# A nanobody against Robertkochia thioredoxin

The binder covers a surface of Robertkochia thioredoxin made of two helical stretches and the short loop leading into the second. Hydrophobic side chains lie there alongside charged and polar ones. The binder is a nanobody, whose binding loops are CDR1, CDR2 and CDR3.

Target sequence: MNSVEGILFSGKNCGICTALKPKLSEVMNTYPGIDYRVVIAEEDPALAASHTVFNVPVLLILAEGREFRRYHGAFSLNEVKNDIDRLLSLMGD

Starting binder: QVQLVESGGGSVQAGGSLRLSCVASGDIRRIDSVGWFRQAPGKEREGVAALDILFGETYYADSVKGRFTVSLDNAKNTVYLQMNSLKPEDTALYYCAASRSWVDILEHPEEVDYWGQGTQVTVSA

A model of the two together, with the target as the first chain:
């Protein structure tokens, strides 16, 4: 059984993060099999550092615990959807 | 790479209408925003209208609100600008623009990744 995780690193005083969160949540809700969570980097700096996240926002897509893709700033949500679709297709067969 | 090709420019009298088209080709699956900018002789390029593809939000410069409409035909990969009630001050070279970001590119023109060659619109009094 394969696992896919999404981690959005966000911040307390991040305007792009504030605008991105609801949009990204809507995208990720179309993938109920993906374990998606938001981490406030200031509240867990060790986790952010362990993933080499020094600025926010950053979205990580992990496949079986390994980084598949990384997105930063006001990144393309169409790209995220296309990448997840391709990843899930590859893992399904 | 993405290529943008504008068409539909021309000359009209004030009060007239034109419809601009922009056909997008190449790696368009990563494009989140599209829109139109214009540049009159001796002036800086300014934003006109923009659209967020995934969520359908549209944005307009105050000078064109109520007169211009931006739209997208996903099946044809074509962005349109319907220009009604044209004024001489709308005279400019009109550029199609595309971005890999969902932001309002009229407020964030630095996020535009691809530009077309432009199509001339001339409005006579």

Numbering runs sequentially along each chain, without an antibody scheme. Every structure and every change in binding described here is computed, and none is measured. Each round mutates the binder and is compared with the baseline, the best design so far.

## The helix faces and the A74 loop

Round 1 changes R to S at position 29 and L to A at position 54, and the modelled interaction gets much weaker. In the baseline, the backbone of binder R29 hydrogen-bonds to target N82, while binder L54 rests against target L77 and K81. The variant cannot be placed reliably. Alanine would cover less of that hydrophobic surface, but the two effects cannot be separated.

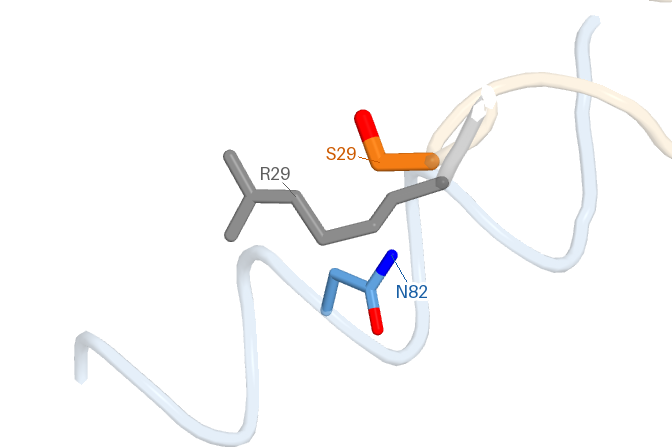
R to S at position 29 near target N82, with the old side chain gray, the new one orange and target residues blue. Throughout, dashed lines are the polar contacts of just the one model drawn; the text follows the consensus of the predictions, so the two can differ.

Round 2 pairs F to Y at position 55 with S to N at position 101. It ranks far lower. Binder F55 lies against target K23, E26 and L77, and binder S101 touches target A74 and hydrogen-bonds to its backbone. Tyrosine adds a hydroxyl and asparagine a larger polar group, but with no dependable pose, neither can be singled out.

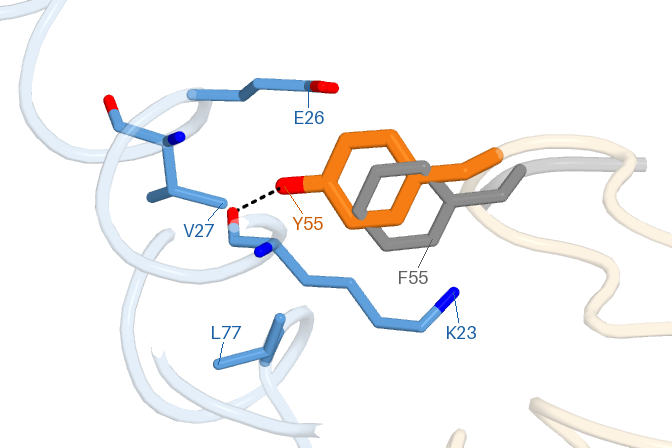
F to Y at position 55, with target K23, E26, V27 and L77.

In round 3, R to K at position 100 and S to R at position 101 weaken the modelled interaction sharply. Binder R100 holds target S76 through a backbone-to-backbone hydrogen bond, which lysine could also make. A long, charged arginine may suit the spot beside target A74 poorly, though the binding geometry is too uncertain to tell.

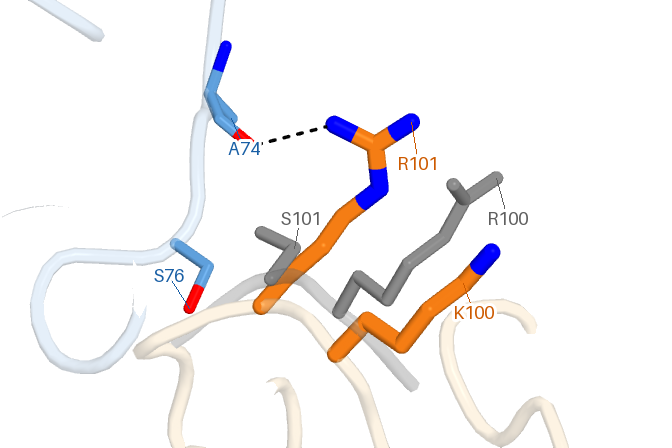
S to R at position 101 and R to K at position 100, with target A74 and S76.

## CDR1 and the stretch from S76 to N82

Round 4 brings R to Y at position 30 and V to L at position 103, and the modelled interaction gets stronger. Binder Y30 gives up arginine's salt bridge to target E79, yet still lies against that residue and keeps the backbone hydrogen bond to target S76. Binder L103 settles onto target A74, which valine only grazed. Added nonpolar contact plausibly outweighs the lost charge pair. Both mutations enter the baseline.

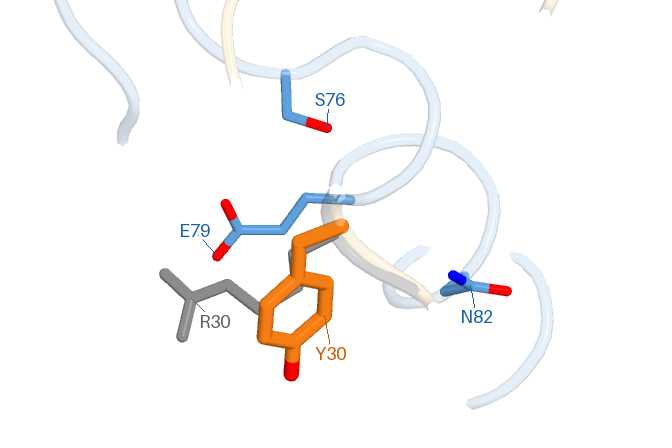
R to Y at position 30, with target S76, E79 and N82.

With R to S at position 29 and D to N at position 32, round 5 ranks far lower. Binder D32 hydrogen-bonds to target S76 and N78 and to the backbone of L77 and N78. Aspartate is well suited to capping the exposed backbone NH groups at the start of a helix, and neutral asparagine may do this less well. However, no reliable pose emerges, and S29 also appears in round 1.

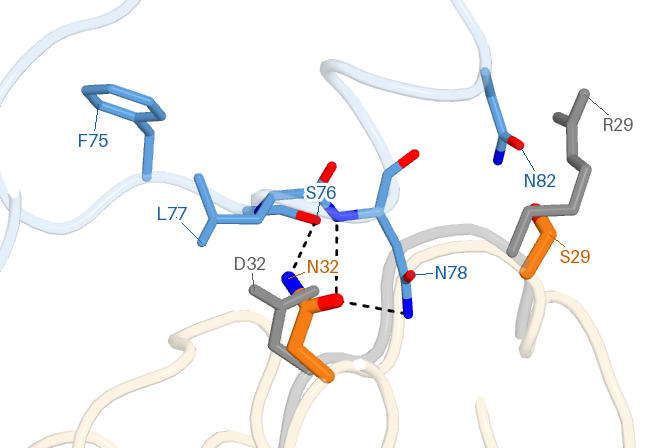
D to N at position 32 and R to S at position 29, with target F75 through N78 and N82.

Round 6 tries D to G at position 32 and F to Y at position 55. The modelled interaction is much weaker. Glycine has no side chain to sustain the aspartate's hydrogen bonds, and tyrosine again adds polarity to the ring facing target K23, E26 and L77. Either could account for the uncertain placement of this variant.

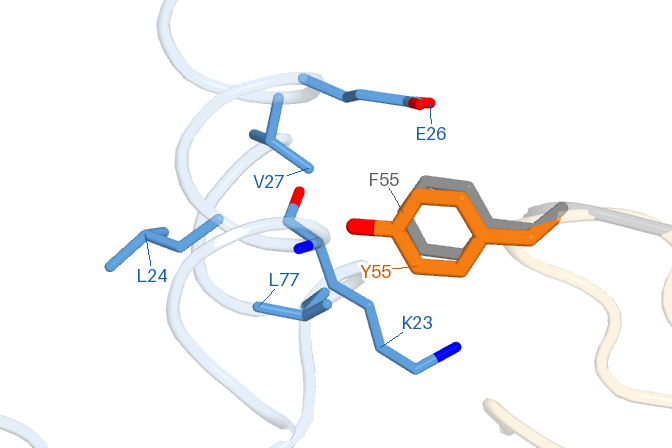
F to Y at position 55 near target K23, E26, V27 and L77, with the variant laid onto the earlier design's pose.

## CDR3 and the patch around L20

Round 7, E to D at position 57 with W to V at position 102, ranks lower. Binder W102 spreads over target I16, A19, L20, K23, A74 and L77 and hydrogen-bonds to the F75 backbone. Valine reaches only K23 and L77. The shorter binder D57 loses the salt bridge to target K23, although binder Y59 gains a hydrogen bond there, and the bond from binder R29 to target N82 disappears. Uncovering the hydrophobic patch is a likely cost.

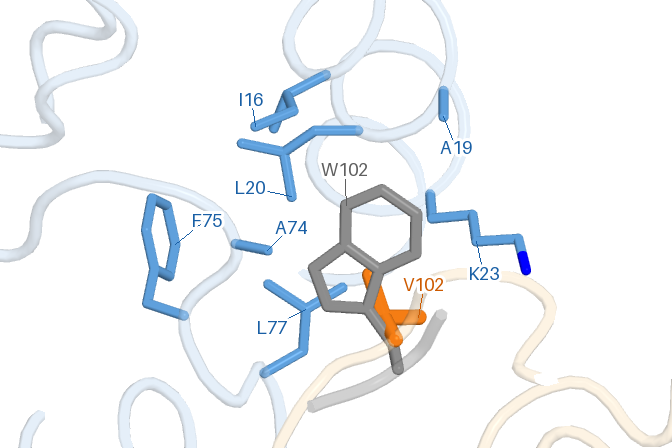
W to V at position 102, with target I16, A19, L20, K23, A74, F75 and L77.

Round 8 makes Y to S at position 30 and L to S at position 103, and the ranking drops steeply. The baseline side chains cover target E79 and A74, respectively. There is no trustworthy pose to inspect, but small, polar serines would offer little surface at either spot.

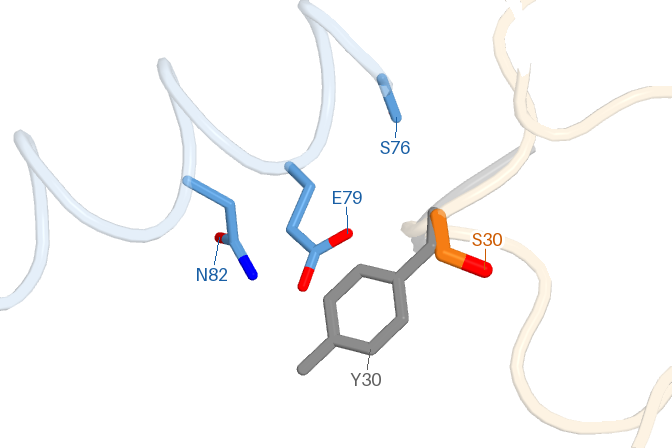
Y to S at position 30, with target S76, E79 and N82.

For round 9, the mutations are S to N at position 101 and W to F at position 102. The modelled interaction strengthens. Binder N101 trades serine's hydrogen bond for close contact with target A74 and F75. Binder F102 covers target I16, A19, L20, A74, F75 and L77, and its backbone hydrogen-bonds to K23 and the F75 backbone. Elsewhere, binder D32 gains contact with target L77, while binder E57 loses its salt bridge to K23.

The smaller ring may seat the loop more snugly. N101 is also present in round 2, so its value may depend on the accompanying residues. Both mutations carry forward.

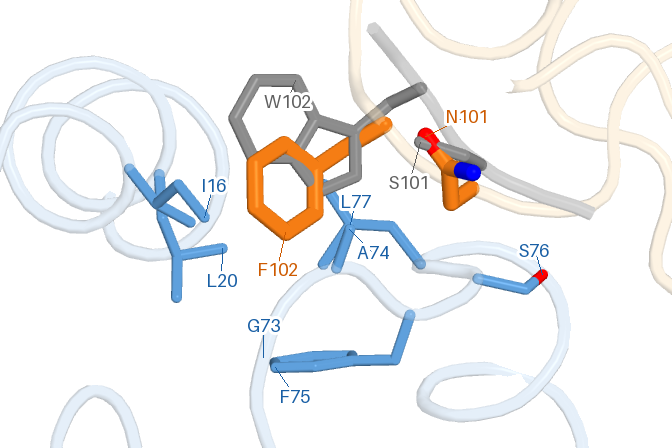
W to F at position 102 and S to N at position 101, with target I16, L20 and G73 through L77.

Round 10 swaps F to M at position 102 and L to I at position 103, leaving a far weaker modelled interaction and no settled pose. Both replacements are hydrophobic, so shape may matter. Methionine lacks a flat ring for the patch around target L20, and isoleucine branches closer to the backbone than the leucine on target A74.

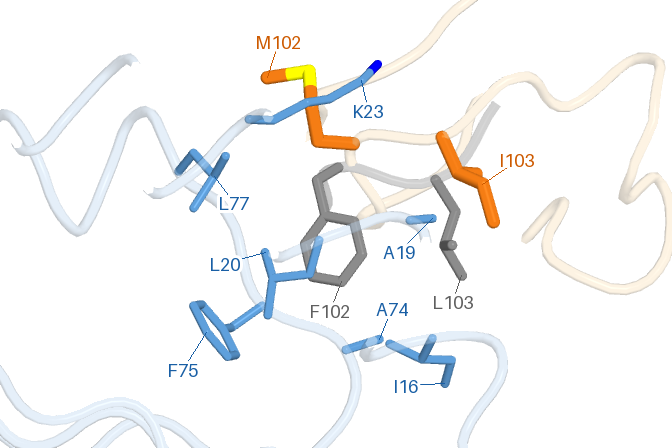
F to M at position 102 and L to I at position 103, with target I16, A19, L20, K23, A74, F75 and L77.

## The sides of the G73 to S76 loop

Round 11 combines Y to W at position 30 with N to Y at position 101 and ranks much lower. By now binder Y30 lies against target N82 as well as E79, and binder N101 sits on target A74 and F75. Both replacements are bulkier and might crowd the interface, but the pose is too doubtful to show a clash.

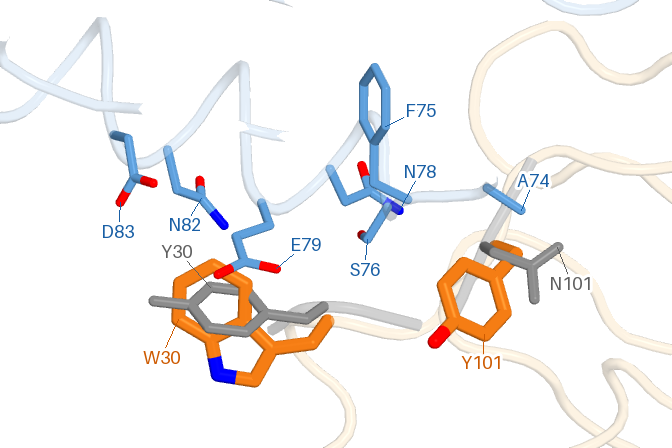
Y to W at position 30 and N to Y at position 101, with target A74, F75, S76, N78, E79 and N82.

In round 12, Y to F at position 30 comes with I to P at position 31. The modelled interaction weakens greatly. Binder F30 retains its contacts with target S76, E79 and N82 and adds N78, while binder P31 keeps the backbone hydrogen bond to N78. These contacts do not explain the result. The missing hydroxyl or proline's constraint on the loop could be involved.

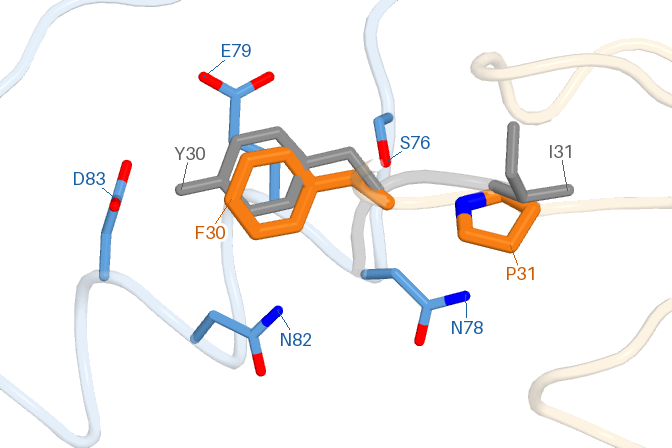
Y to F at position 30 and I to P at position 31, with target S76, N78, E79, N82 and D83.

Round 13 introduces I to T at position 53 and R to E at position 100, and it ranks higher. Binder I53 only brushes target N78, whereas threonine hydrogen-bonds to it, giving the amide a polar partner. Binder E100 keeps the backbone bond to target S76 despite the charge reversal, and binder L54 loses contact with target K81. The new hydrogen bond may help, although its effect is not isolated. The pair joins the baseline.

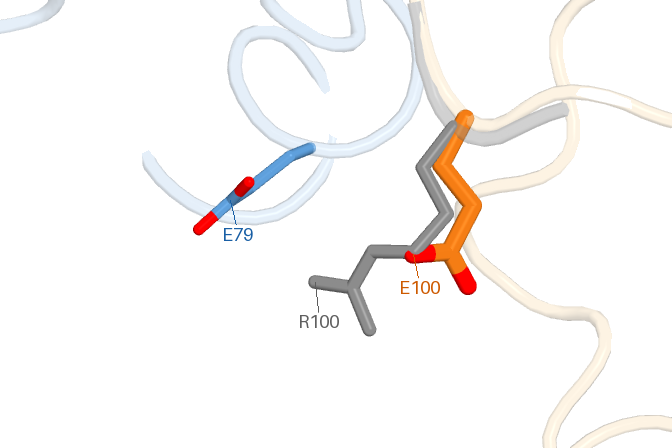
R to E at position 100, with target E79.

Y to S at position 30 and D to L at position 32 make the modelled interaction much weaker in round 14. In this baseline, binder Y30 also hydrogen-bonds to target N82. Serine probably cannot reach that far, and leucine's side chain cannot replace the aspartate's bonds to target S76, L77 and N78. This is inference, since the variant has no convincing pose.

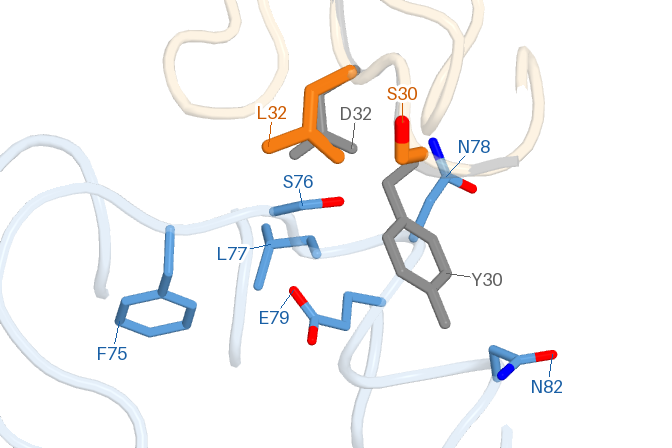
D to L at position 32 and Y to S at position 30 near target F75 through E79 and N82, with the variant laid onto the earlier design's pose.

## CDR2 and CDR3 across the helices

Round 15 takes F to D at position 55 and F to L at position 102. The variant ranks far lower. Binder F55 now rests on target E26 and V27, and aspartate replaces that contact with a negative charge close to E26. Binder L102 keeps the backbone bond to target F75 but loses the packing against I16 and F75 and the bond to K23. Repulsion and thinner coverage probably both contribute.

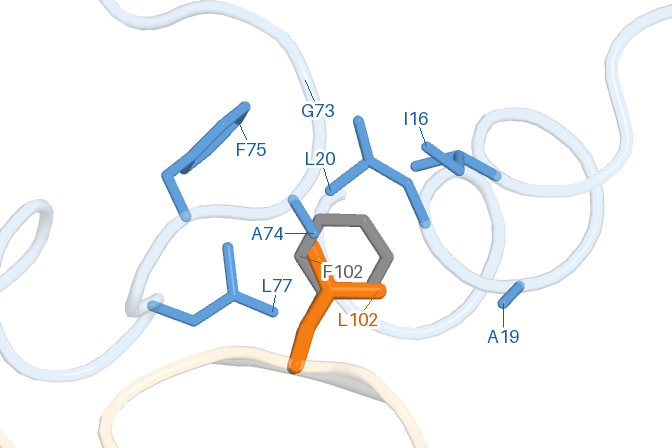
F to L at position 102, with target I16, A19, L20, G73, A74, F75 and L77.

Round 16 changes R to L at position 29 and F to I at position 55, and the modelled interaction falls off sharply. Binder R29 only skims target N78 and N82, while F55 covers target E26 and V27. Neither replacement keeps a consistent hold on the target, and binder Y30 loses its hydrogen bond to N82. Hydrophobicity alone seems insufficient at position 55, though L29 may share the cost.

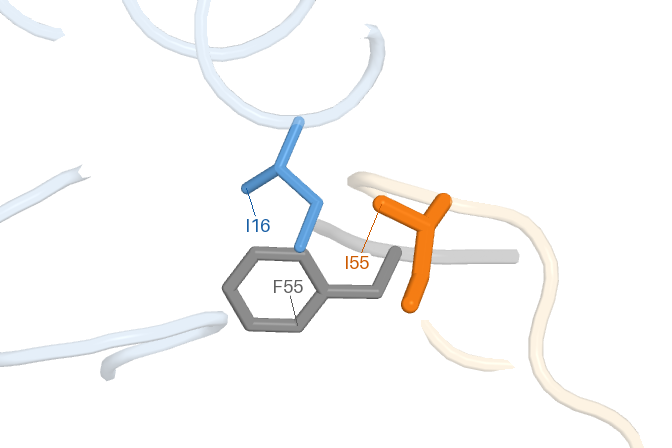
F to I at position 55, with target I16 and the old binder laid onto the new pose.

With F to R at position 55 and F to M at position 102, round 17 ranks much lower. Arginine could in principle pair with target E26, but no reliable pose supports that. The variant gives up the rings covering both target V27 and the L20 patch. Because M102 also appears in round 10, this says little about arginine alone.

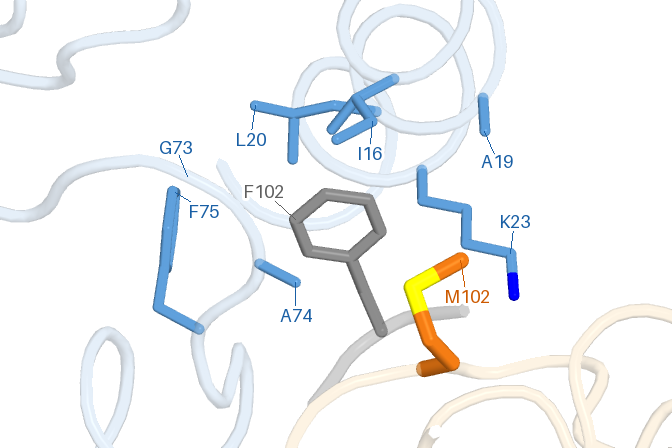
F to M at position 102 near target I16, A19, L20, K23 and G73 through F75, with the variant laid onto the earlier design's pose.

Round 18 applies T to Q at position 53 and N to A at position 101. The modelled interaction gets weaker. Binder Q53 preserves the hydrogen bond to target N78. Binder A101 still touches target A74, but both it and F102 lose their packing against target F75. New contacts from binder L54 to target K81 and binder F55 to target L77 apparently do not compensate.

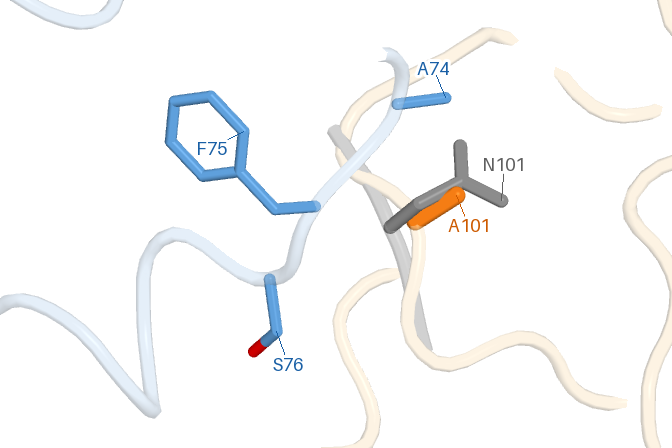
N to A at position 101, with target A74, F75 and S76.

## The whole interface

The best design is the baseline from round 13, with a confidently predicted interface and a far higher rank than the start. It carries Y30, T53, E100, N101, F102 and L103.

Final binder: QVQLVESGGGSVQAGGSLRLSCVASGDIRYIDSVGWFRQAPGKEREGVAALDTLFGETYYADSVKGRFTVSLDNAKNTVYLQMNSLKPEDTALYYCAASENFLDILEHPEEVDYWGQGTQVTVSA

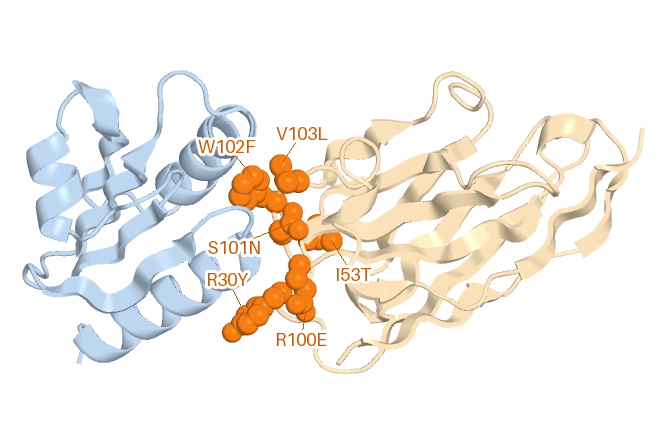
The final complex, with the target pale blue, the binder pale orange and side chains that differ from the start as orange spheres.

Because the mutations come in pairs, preferences at single positions remain inferences. The predictions favor an aromatic anchor at binder position 102, preferably phenylalanine, on the patch formed by target I16, A19, L20, A74, F75 and L77. Beside it, they favor a medium-sized asparagine at 101 against A74 and F75, and leucine at 103 on A74.

Along target S76 to N82, they favor polar partners: aspartate at binder position 32 to cap the helix, threonine at 53 for N78, and tyrosine at 30 to cover E79 and bond to N82. The backbones of binder positions 30, 31 and 100 supply further hydrogen bonds. In CDR2, the favored design keeps phenylalanine at 55 on target E26 and V27, leucine at 54 on L77 and N78, and D52 paired with target K23. Salt bridges from binder positions 30 and 57 appear dispensable.

The predictions argue against replacing D32 or F55, particularly with a negative charge near target E26. They also disfavor non-aromatic residues at 102, serine at 30, and arginine or tyrosine at 101. Variants that replace R29 or put proline at 31 rank far lower too, for reasons the contacts leave unclear.